# Redesigning a two-helix minibinder against the flagellar export protein FliJ

## The starting design and how it sits

The target was the flagellar export protein FliJ from an unclassified alphaproteobacterium, a part of the machinery that exports flagellar building blocks. The sequence used may be one domain of it.

Target sequence: MSMSQSRLRQHRWELDERRRFLAGLEALAARLRRDAQRLHWEIEEETGAGRSEQKTGVVYPIFVEPLLERRKKLERSIADIEAQIIEARETVATAEQELTLHEAAWANRGKGNAAAARRLRR

The binder was a minibinder of 69 residues, built as two helices joined by a short loop.

Starting binder sequence: MNERRRRLKKRRKRRAQRMQKAKKRLKDILEENGYSGDSDDAKELASEVRSIVESAASLLASVLAEEEE

Backbone model:
Amino acid sequence: MSMSQSRLRQHRWELDERRRFLAGLEALAARLRRDAQRLHWEIEEETGAGRSEQKTGVVYPIFVEPLLERRKKLERSIADIEAQIIEARETVATAEQELTLHEAAWANRGKGNAAAARRLRR
Amino acid sequence: MNERRRRLKKRRKRRAQRMQKAKKRLKDILEENGYSGDSDDAKELASEVRSIVESAASLLASVLAEEEE
């Protein structure tokens, strides 16, 4: 097997790993958004009102504070994952383009010999 | 010639920094959301994050091996 074929296998493996990483991030983000929805309804249930905390001036209910802190952390985690998804999508697109170029170069190895012979002119 | 090496070095550095950043943020997310190991949702989240961290570690190893060229 040639070294070019070994590089093609390496690039394909790297693309698969990058796709797996992206898919994992997307699944995690979907999971965290679902958790945030549940937490939102738990907070609404505990406050008994669906009113905005900012509008009513929060009465200090001790049992709600841990839920509010968890919501802030969860929303921050979602924002972090969404930013990573954007970067991972770009990385996957770049790896796909690189693999396509390597596959084309591999397929053209015999054709390159014909081009080199034409350059020699005899 | 010098320009090509400089571009490759900067690309390698950006890749390593991005992977380190991703690992750190995923570890932070695991810490922040894994505090209550009681719920099934927390256990599933920890498993999902661990799988992503392992995939990131594999990608980092691949990037470092590429730099050995």
């Amino acid at each position: 097997m040639s070294m070019s074929q070994s590089r093609l296998r390496q690039h394909r493996w790297e693309l698969d790993e990058r796709r797996r990483f992206l898919a994992g991030l997307e699944a995690l983000a979907a999971r965290l958004r679902r958790d945030a929805q549940r937490l939102h309804w738990e907070i609404e249930e505990e406050t008994g009102a669906g009113r905005s905390e900012q509008k009513t001036g929060v009465v200090y209910p001790i049992f709600v504070e841990p839920l509010l802190e968890r919501r802030k952390k969860l929303e921050r985690s979602i924002a972090d994952i969404e930013a990573q998804i954007i970067e991972a999508r770009e990385t996957v697109a770049t790896a796909e383009q690189e693999l396509t170029l390597h596959e084309a170069a591999w397929a053209n190895r015999g054709k390159g010999n014909a081009a080199a012979a034409r350059r020699l002119r005899r | 010639m010098n320009e090509r090496r400089r571009r490759l070095k900067k690309r390698r550095k950006r890749r390593a920094q991005r992977m380190q950043k991703a690992k750190k943020r995923l570890k932070d997310i695991l810490e922040e959301n894994g505090y209550s190991g009681d719920s099934d949702d927390a256990k599933e989240l920890a498993s999902e994050v661990r799988s992503i961290v392992e995939s990131a570690a594999s990608l980092l190893a691949s990037v470092l091996a590429e730099e050995e060229e």

All structures below were modelled and all outcomes were computed from them, so each effect on binding is a prediction, not a measurement. Whether any of these designs binds in reality is unknown.

In the starting model the binder lay against two helical stretches of the target, one running from about Gln10 to Leu32 and the other from about Lys73 to Glu98. The binder's second helix supplied most of the greasy contact. Its Ile52 sat against target Phe21, Gly24, Leu25 and Leu28, with Leu45 and Val49 on Leu28 and Leu59 on Glu17, Arg18 and Phe21. The small residues Ser55 and Ala56 rested on Phe21, while Ser58 and Ser62 lay near Trp13. The first helix was more polar. Its Arg11 paired with target Glu98, Glu32 paired with Arg76, and Ile29 packed on Ser77 and Ile81. Binder Asp41, Glu44 and Glu48 all gathered around target Arg31.

Each step changed the parent sequence, meaning the best design so far. A variant replaced the parent only when it was predicted to bind better.

## Step 1: Leu26Ser, Glu32Leu and Ser55Tyr

In silico, the affinity of the Leu26Ser, Glu32Leu, Ser55Tyr variant declined relative to the parent sequence, which was kept. In the parent, Leu26 lightly touched a greasy patch around target Phe21, Leu25 and Ile81. Glu32 held a salt bridge with Arg76 and a hydrogen bond with Ser77, and Ser55 lay on Phe21. The model gave no trustworthy placement for the variant, so its new contacts cannot be read. One plausible cost was the swap of acidic Glu32 for leucine, which cannot pair with Arg76, but the swaps were not separated.

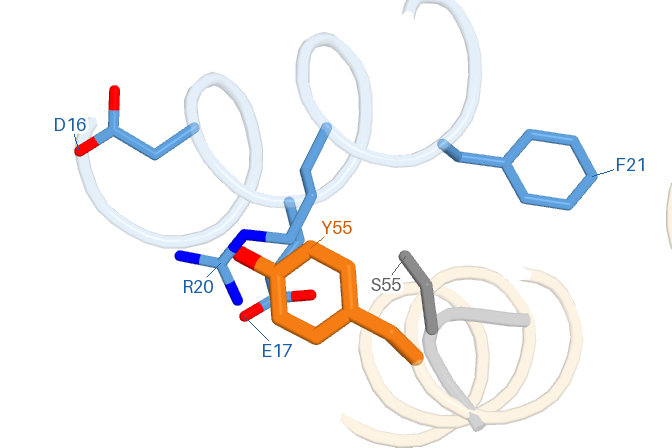
Close-up of Ser55Tyr laid onto the earlier design's pose, near target Asp16, Glu17, Arg20 and Phe21, with the old side chain in gray, the new one in orange and the target's residues in blue. In every panel, a dashed line is a polar contact in that particular model; the text goes by what most predictions agree on, which may be fewer bonds.

## Step 2: Asp41Phe and Ala56Pro

From what the model says, Asp41Phe with Ala56Pro likely diminished binding, and neither swap was carried forward. Asp41, at the start of the second helix, had met target Arg31 through both a salt bridge and a hydrogen bond from its own backbone. Ala56, further along that helix, had packed on Phe21. The variant's pose was too uncertain to show what replaced these contacts. Proline is a poor fit in the middle of a helix, so Ala56Pro may have disturbed the helix itself, though the loss of charge at position 41 could equally have contributed.

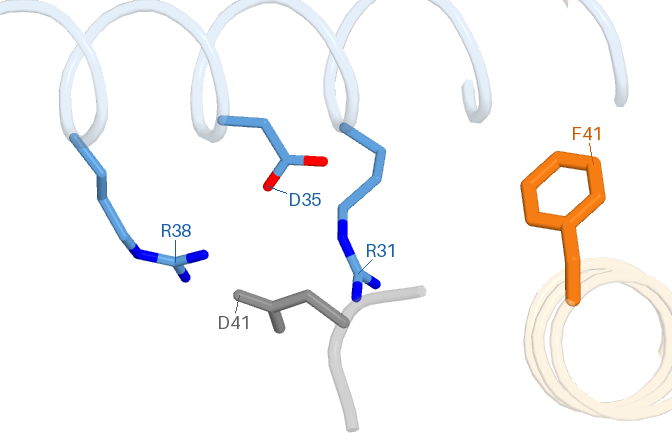
Close-up of Asp41Phe laid onto the earlier design's pose, with target Arg31, Asp35 and Arg38.

## Step 3: Ala22Ile, Leu26Ala and Glu32Leu

The variant carrying Ala22Ile, Leu26Ala and Glu32Leu was evaluated next, and it was predicted to bind more weakly than the parent sequence, which stayed in place. Ala22 and Leu26 had both made only light contact with the target, Ala22 near Phe21 and Gln84 and Leu26 across the greasy patch beside them. Glu32 had again held Arg76 and Ser77. No reliable pose emerged for the new side chains. As in step 1, leucine at position 32 gave up a negative charge opposite a positive one, which may have been part of the penalty.

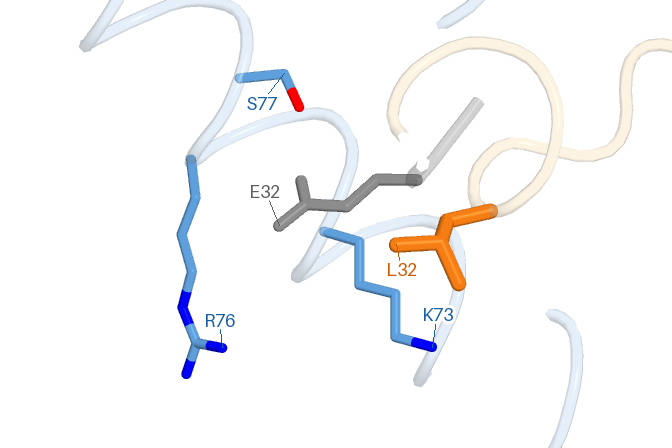
Close-up of Glu32Leu, with target Lys73, Arg76 and Ser77.

## Step 4: Leu26Trp, Ile52Glu and Glu69Leu

With Leu26Trp, Ile52Glu and Glu69Leu assessed together, the binder was predicted to underperform the parent sequence, and all three swaps were dropped. Ile52 had been the centre of the second helix's greasy face, lying on target Phe21, Gly24, Leu25 and Leu28. Glu69, at the loose tail, had formed a salt bridge with Arg7. The model did not settle on a position for the variant. Placing a charged glutamate where isoleucine had met Phe21 and two leucines is a likely source of trouble, but the bulky tryptophan at position 26 was not tested apart from it.

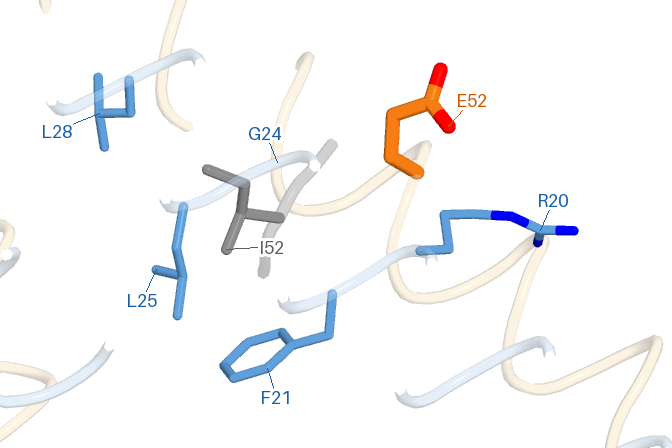
Close-up of Ile52Glu laid onto the earlier design's pose, with target Arg20, Phe21, Gly24, Leu25 and Leu28.

## Step 5: Ile52Glu and Ser55Gln

Entry for the Ile52Glu, Ser55Gln variant: an impaired binder, by prediction, and the parent sequence stood. Both positions face target Phe21 from the second helix, Ile52 with a broad greasy side chain and Ser55 with a small one. The pose of the variant was again unclear. The result agreed with step 4, where Ile52Glu had also been present, and it fits the idea that a charge is poorly suited to this greasy patch. The longer, polar glutamine at position 55 may have added to the loss.

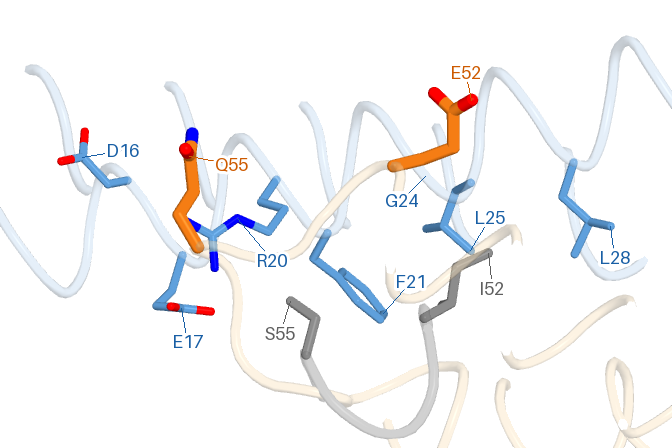
Close-up of Ile52Glu and Ser55Gln laid onto the earlier design's pose, with target Asp16, Glu17, Arg20, Phe21, Gly24, Leu25 and Leu28.

## Step 6: Arg4Glu and Glu32Asp

Assuming the binder acquired Arg4Glu and Glu32Asp, its complex with the target was predicted to be more stable. Both swaps were carried forward into a new parent sequence. Position 4, near the start of the first helix, had no steady contact with the target before or after. At position 32 the shorter aspartate gave up the salt bridge with Arg76 and the hydrogen bond with Ser77, and only grazed Lys73. Binder Asp41 also lost its salt bridge with Arg31, though its backbone hydrogen bond remained. The contacts therefore do not explain the gain. Position 32 did at least keep its negative charge, unlike in steps 1 and 3.

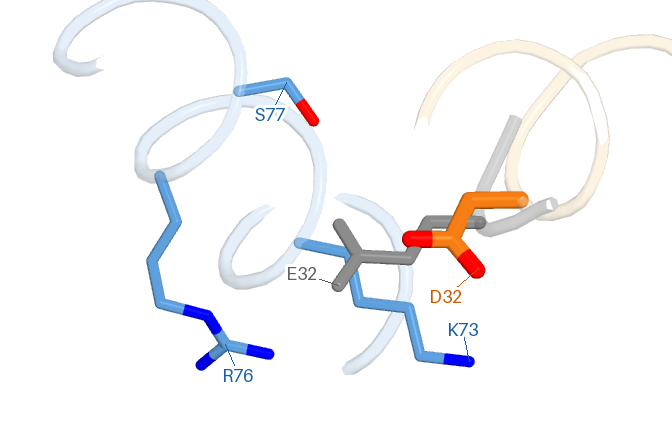
Close-up of Glu32Asp, with target Lys73, Arg76 and Ser77.

## Step 7: Arg18Gln and Met19Leu

In silico, the affinity of the Arg18Gln, Met19Leu variant improved over the parent sequence, and both swaps were kept. Arg18, on the first helix, had made no steady contact, and its replacement, the uncharged Gln18, came just within reach of target Glu87. Met19 had packed on Phe21, whereas Leu19 held no lasting contact. On paper the interface lost about as much as it gained, so the contacts leave this improvement unexplained, and the two swaps cannot be ranked against each other.

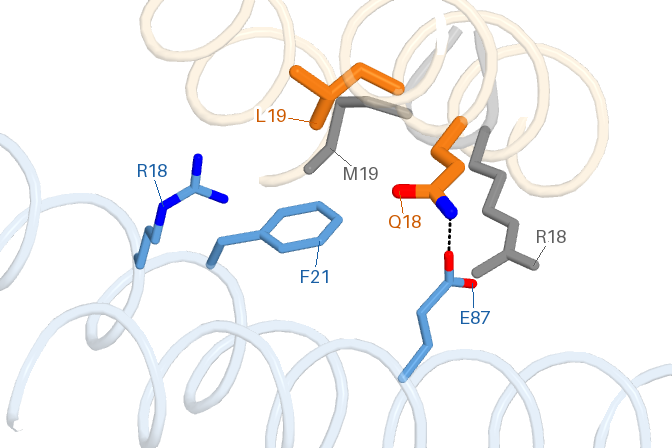
Close-up of Met19Leu and Arg18Gln, with target Arg18, Phe21 and Glu87.

## Step 8: Arg15Met, Gln17Glu and Glu44Gln

From what the model says, Arg15Met, Gln17Glu and Glu44Gln together likely diminished binding, and by a large margin. The parent sequence was retained. Arg15 had sat close to target Arg18, a meeting of like charges, and Met15 packed on Glu14 instead. Position 17 touched nothing steadily in either form, and position 44 only brushed Arg31 in both. Elsewhere, binder Arg11 gained a salt bridge with Glu14, while Leu59 lost its packing on Phe21. That lost greasy contact may have mattered, but it hardly accounts for so large a drop.

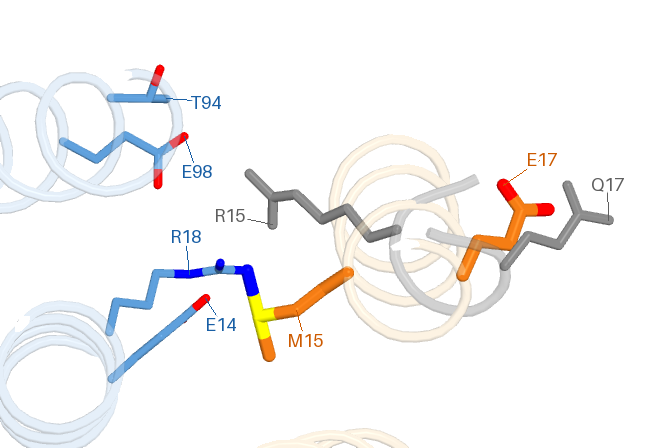
Close-up of Arg15Met and Gln17Glu, with target Glu14, Arg18, Thr94 and Glu98.

## Step 9: Asp41Thr, Leu45Phe and Ser58Ile

The variant with Asp41Thr, Leu45Phe and Ser58Ile was evaluated and predicted to bind more strongly than the parent sequence. All three swaps were carried forward. Thr41 no longer held Arg31, so the backbone hydrogen bond there was lost. Phe45 spread over target Leu28, Arg31 and Leu32, where Leu45 had packed on Arg31 alone. Ile58 stayed on Trp13, as Ser58 had, and reached Glu17 as well. Asp32 also settled more firmly on Lys73. The larger greasy side chains at positions 45 and 58 probably outweighed the lost hydrogen bond, although the three were never tried singly.

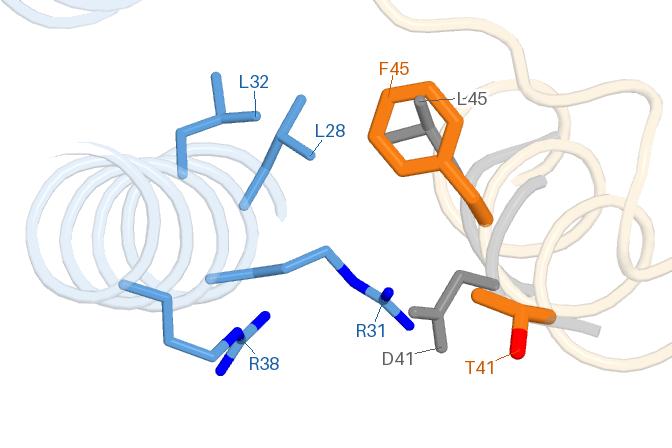
Close-up of Leu45Phe and Asp41Thr, with target Leu28, Arg31, Leu32 and Arg38.

## Step 10: Arg5Asp, Arg15Met and Ser62Gln

With Arg5Asp, Arg15Met and Ser62Gln assessed together, the binder was predicted to underperform the parent sequence, and none of them was kept. Position 5 stayed clear of the target throughout. Met15 packed on target Arg18, where Arg15 had only skimmed Thr91 and Thr94. Ser62 had made a hydrogen bond with Glu14, but the longer Gln62 merely grazed Gln10 and Glu14. Ser55 lost its contacts with Glu17 and Phe21, and Ile58 lost Glu17. The loosening along the second helix may explain the decline, but it cannot be pinned on one swap.

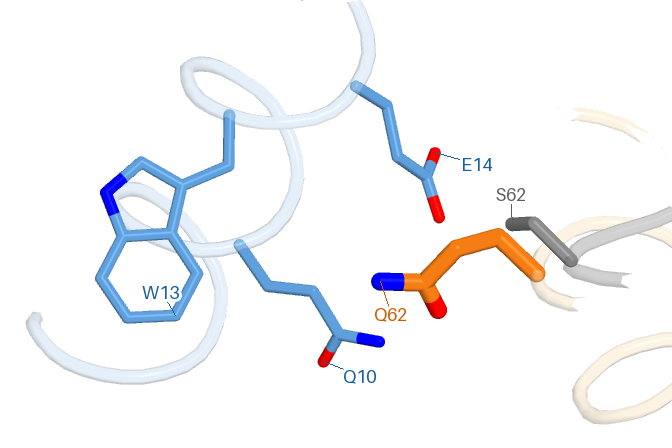
Close-up of Ser62Gln, with target Gln10, Trp13 and Glu14.

## Step 11: Arg12Lys, Lys21Arg and Arg25Val

Entry for the Arg12Lys, Lys21Arg, Arg25Val variant: an improved binder, by prediction. These swaps joined the parent sequence. Position 12 made no steady contact in either form. Lys21 had also been idle, while Arg21 formed a salt bridge with target Glu87. Arg25 had paired with Asp80, and Val25 gave up that salt bridge but packed on Asp80 and Gln84. The new pairing of opposite charges at position 21 is a reasonable candidate for the gain, though it arrived together with the other changes.

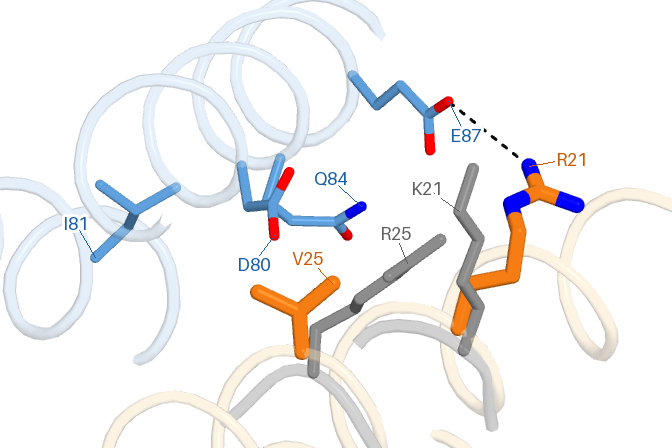
Close-up of Arg25Val and Lys21Arg, with target Asp80, Ile81, Gln84 and Glu87.

## Step 12: Leu8Glu, Gly34Asp and Glu69Gln

Assuming the binder acquired Leu8Glu, Gly34Asp and Glu69Gln, its complex with the target was predicted to be about as stable as before. The parent sequence was left unchanged. All three positions, one near the start of the first helix, one in the loop and one at the tail, lacked steady contact with the target before and after. Some polar contacts appeared elsewhere, including a hydrogen bond from binder Tyr35 to target Asp35, without a predicted benefit. Swaps so far from the interface would be expected to matter little.

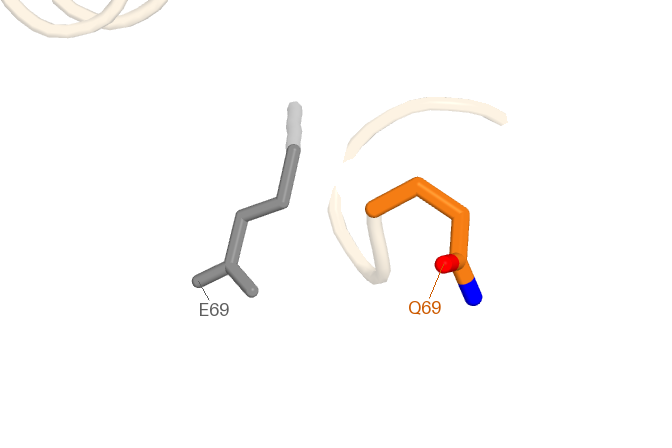
Close-up of Glu69Gln with the old binder laid onto the new pose, where no target residue is close enough to be drawn.

## Step 13: Gln18Arg, Ile29Arg and Val63Trp

In silico, the affinity of the Gln18Arg, Ile29Arg, Val63Trp variant declined sharply relative to the parent sequence, which was kept. The new side chains did find partners: Arg18 paired with target Glu90, Arg29 with Asp80, and Trp63 packed on Glu14 and Arg18. Yet Arg29 also sat close to the like charge of Arg76 and lost the packing of Ile29 on Ile81. Leu59 came away from Phe21, Phe45 from Arg31 and Asp32 from Lys73. Replacing a greasy contact with a charge at position 29 was probably costly, though the other two swaps may share the blame.

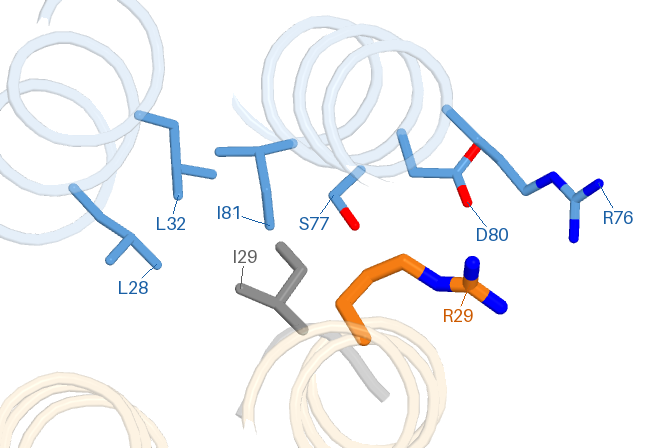
Close-up of Ile29Arg, with target Leu28, Leu32, Arg76, Ser77, Asp80 and Ile81.

## Step 14: Gln18Asn, Asp32Trp and Glu48Val

From what the model says, Gln18Asn, Asp32Trp and Glu48Val together likely diminished binding, again by a large margin, and the parent sequence remained. Gln18 had only skimmed Gln84, Glu87 and Thr91. Asp32 had packed on Lys73, and Glu48, on the second helix, had held a salt bridge with Arg31. The variant could not be placed with any certainty. Two of the swaps removed negative charges that faced positive target residues, which may well have weakened the complex.

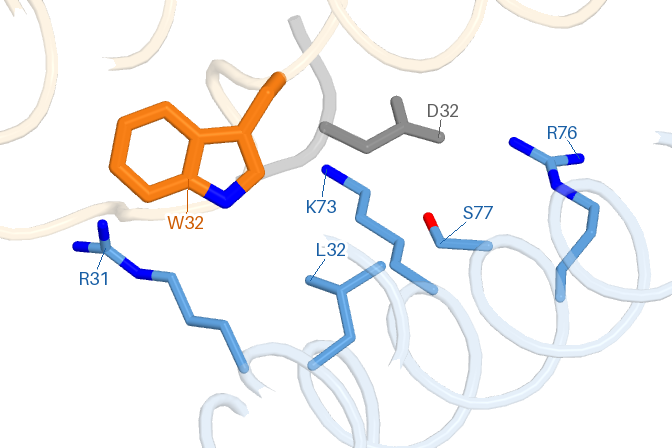
Close-up of Asp32Trp laid onto the earlier design's pose, with target Arg31, Leu32, Lys73, Arg76 and Ser77.

## Step 15: Glu44Gln and Leu64Lys

The variant with Glu44Gln and Leu64Lys was evaluated and predicted to bind about as strongly as the parent sequence, so neither swap was adopted. Position 44 brushed target Arg31 equally lightly as glutamate or glutamine, and position 64 had no steady contact in either form. A few contacts appeared along the first helix, among them a hydrogen bond from Arg15 to Thr94, with no predicted gain. With so little contact at either site, a neutral result is unsurprising.

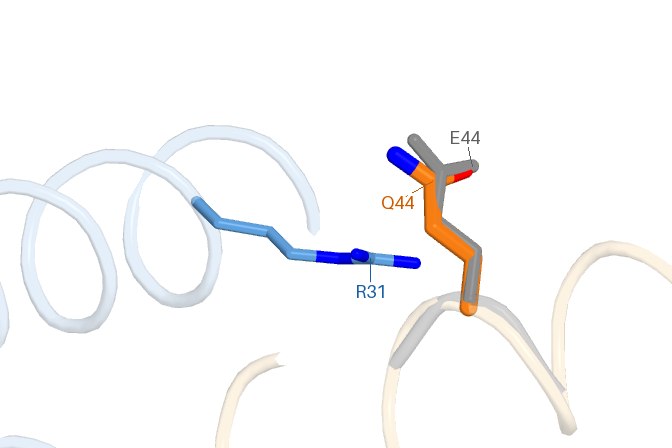
Close-up of Glu44Gln, with target Arg31.

## Step 16: Gly34Asp and Glu44Gln

With Gly34Asp and Glu44Gln assessed together, the binder was predicted to perform like the parent sequence, which was kept. Residue 34, in the loop, did not reach the target, and residue 44 still only skimmed Arg31. Both swaps had already appeared in variants predicted to be neutral, and pairing them changed nothing noticeable. The large drop in step 8, which had included Glu44Gln, therefore probably owed more to its companions.

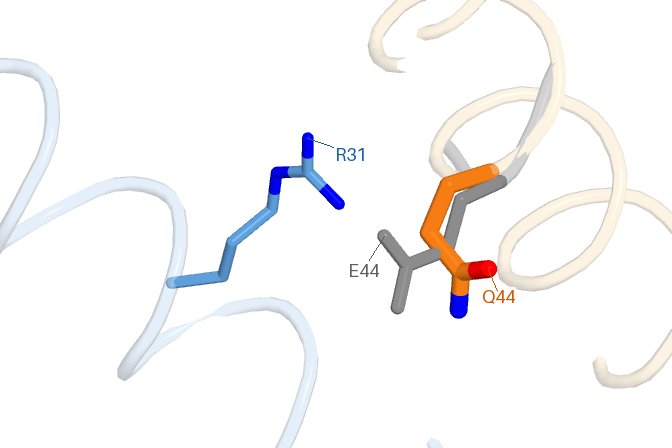
Close-up of Glu44Gln, with target Arg31.

## Step 17: Ala56Leu, Leu59Met and Ser62Phe

Entry for the Ala56Leu, Leu59Met, Ser62Phe variant: an impaired binder, by prediction, and the parent sequence was kept. Leu56 still packed on Phe21, and Met59 kept the contacts of Leu59 with Glu17, Arg18 and Phe21. Phe62 stayed on Trp13 but lost the hydrogen bond that Ser62 had made with Glu14. Leu26 and Ile52 both drew away from Leu25. Added bulk on a face that was already well packed may have pushed the helices slightly out of place, but the swaps were not separated.

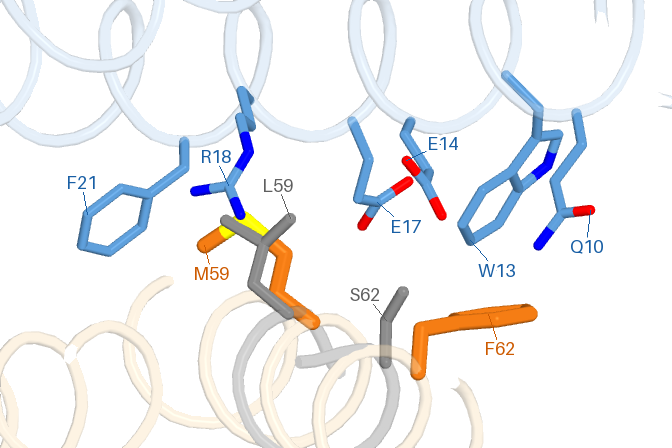
Close-up of Leu59Met and Ser62Phe, with target Gln10, Trp13, Glu14, Glu17, Arg18 and Phe21.

## The best design overall

The best design was the parent sequence established in step 11, predicted to bind far better than the starting design. It combined Arg4Glu, Arg12Lys, Arg18Gln, Met19Leu, Lys21Arg, Arg25Val, Glu32Asp, Asp41Thr, Leu45Phe and Ser58Ile.

Final binder sequence: MNEERRRLKKRKKRRAQQLQRAKKVLKDILEDNGYSGDSDTAKEFASEVRSIVESAAILLASVLAEEEE

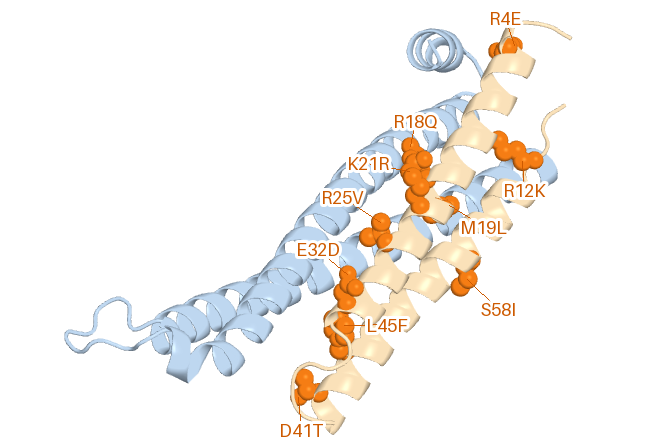
The whole final complex, with the target in pale blue, the binder in pale orange and the side chains that differ from the start as orange spheres.

## What this target wants from a binder

The predictions favor a second helix with a continuous greasy face. Ile52 belongs against target Phe21, Gly24, Leu25 and Leu28, and both variants with glutamate there fell. Phenylalanine at 45 and isoleucine at 58 came in with a predicted gain, covering the area around Leu28 and Leu32 and around Trp13. Between them, small residues seem to suit positions 55, 56 and 62, since every larger replacement tried there belonged to a weaker variant.

On the first helix, the predictions favor isoleucine at 29, leucine at 26 and valine at 25. Arginine at 21 can pair with target Glu87. Acidic residues suit position 32, near Lys73 and Arg76, and position 48, beside Arg31; uncharged replacements at both appeared only in losing variants. Arg15 is best left alone, although its contacts do not show why.

What to avoid is a charge within the greasy patches, proline within the second helix and extra bulk where the fit is already close. Positions 8, 34, 44, 64 and 69 tolerated the changes made in the neutral variants and offer little to gain. Nearly all these lessons come from swaps made together, so they remain tentative. Nor did new contacts guarantee a better prediction: step 13 gained salt bridges and fell sharply, while step 6 lost them and improved.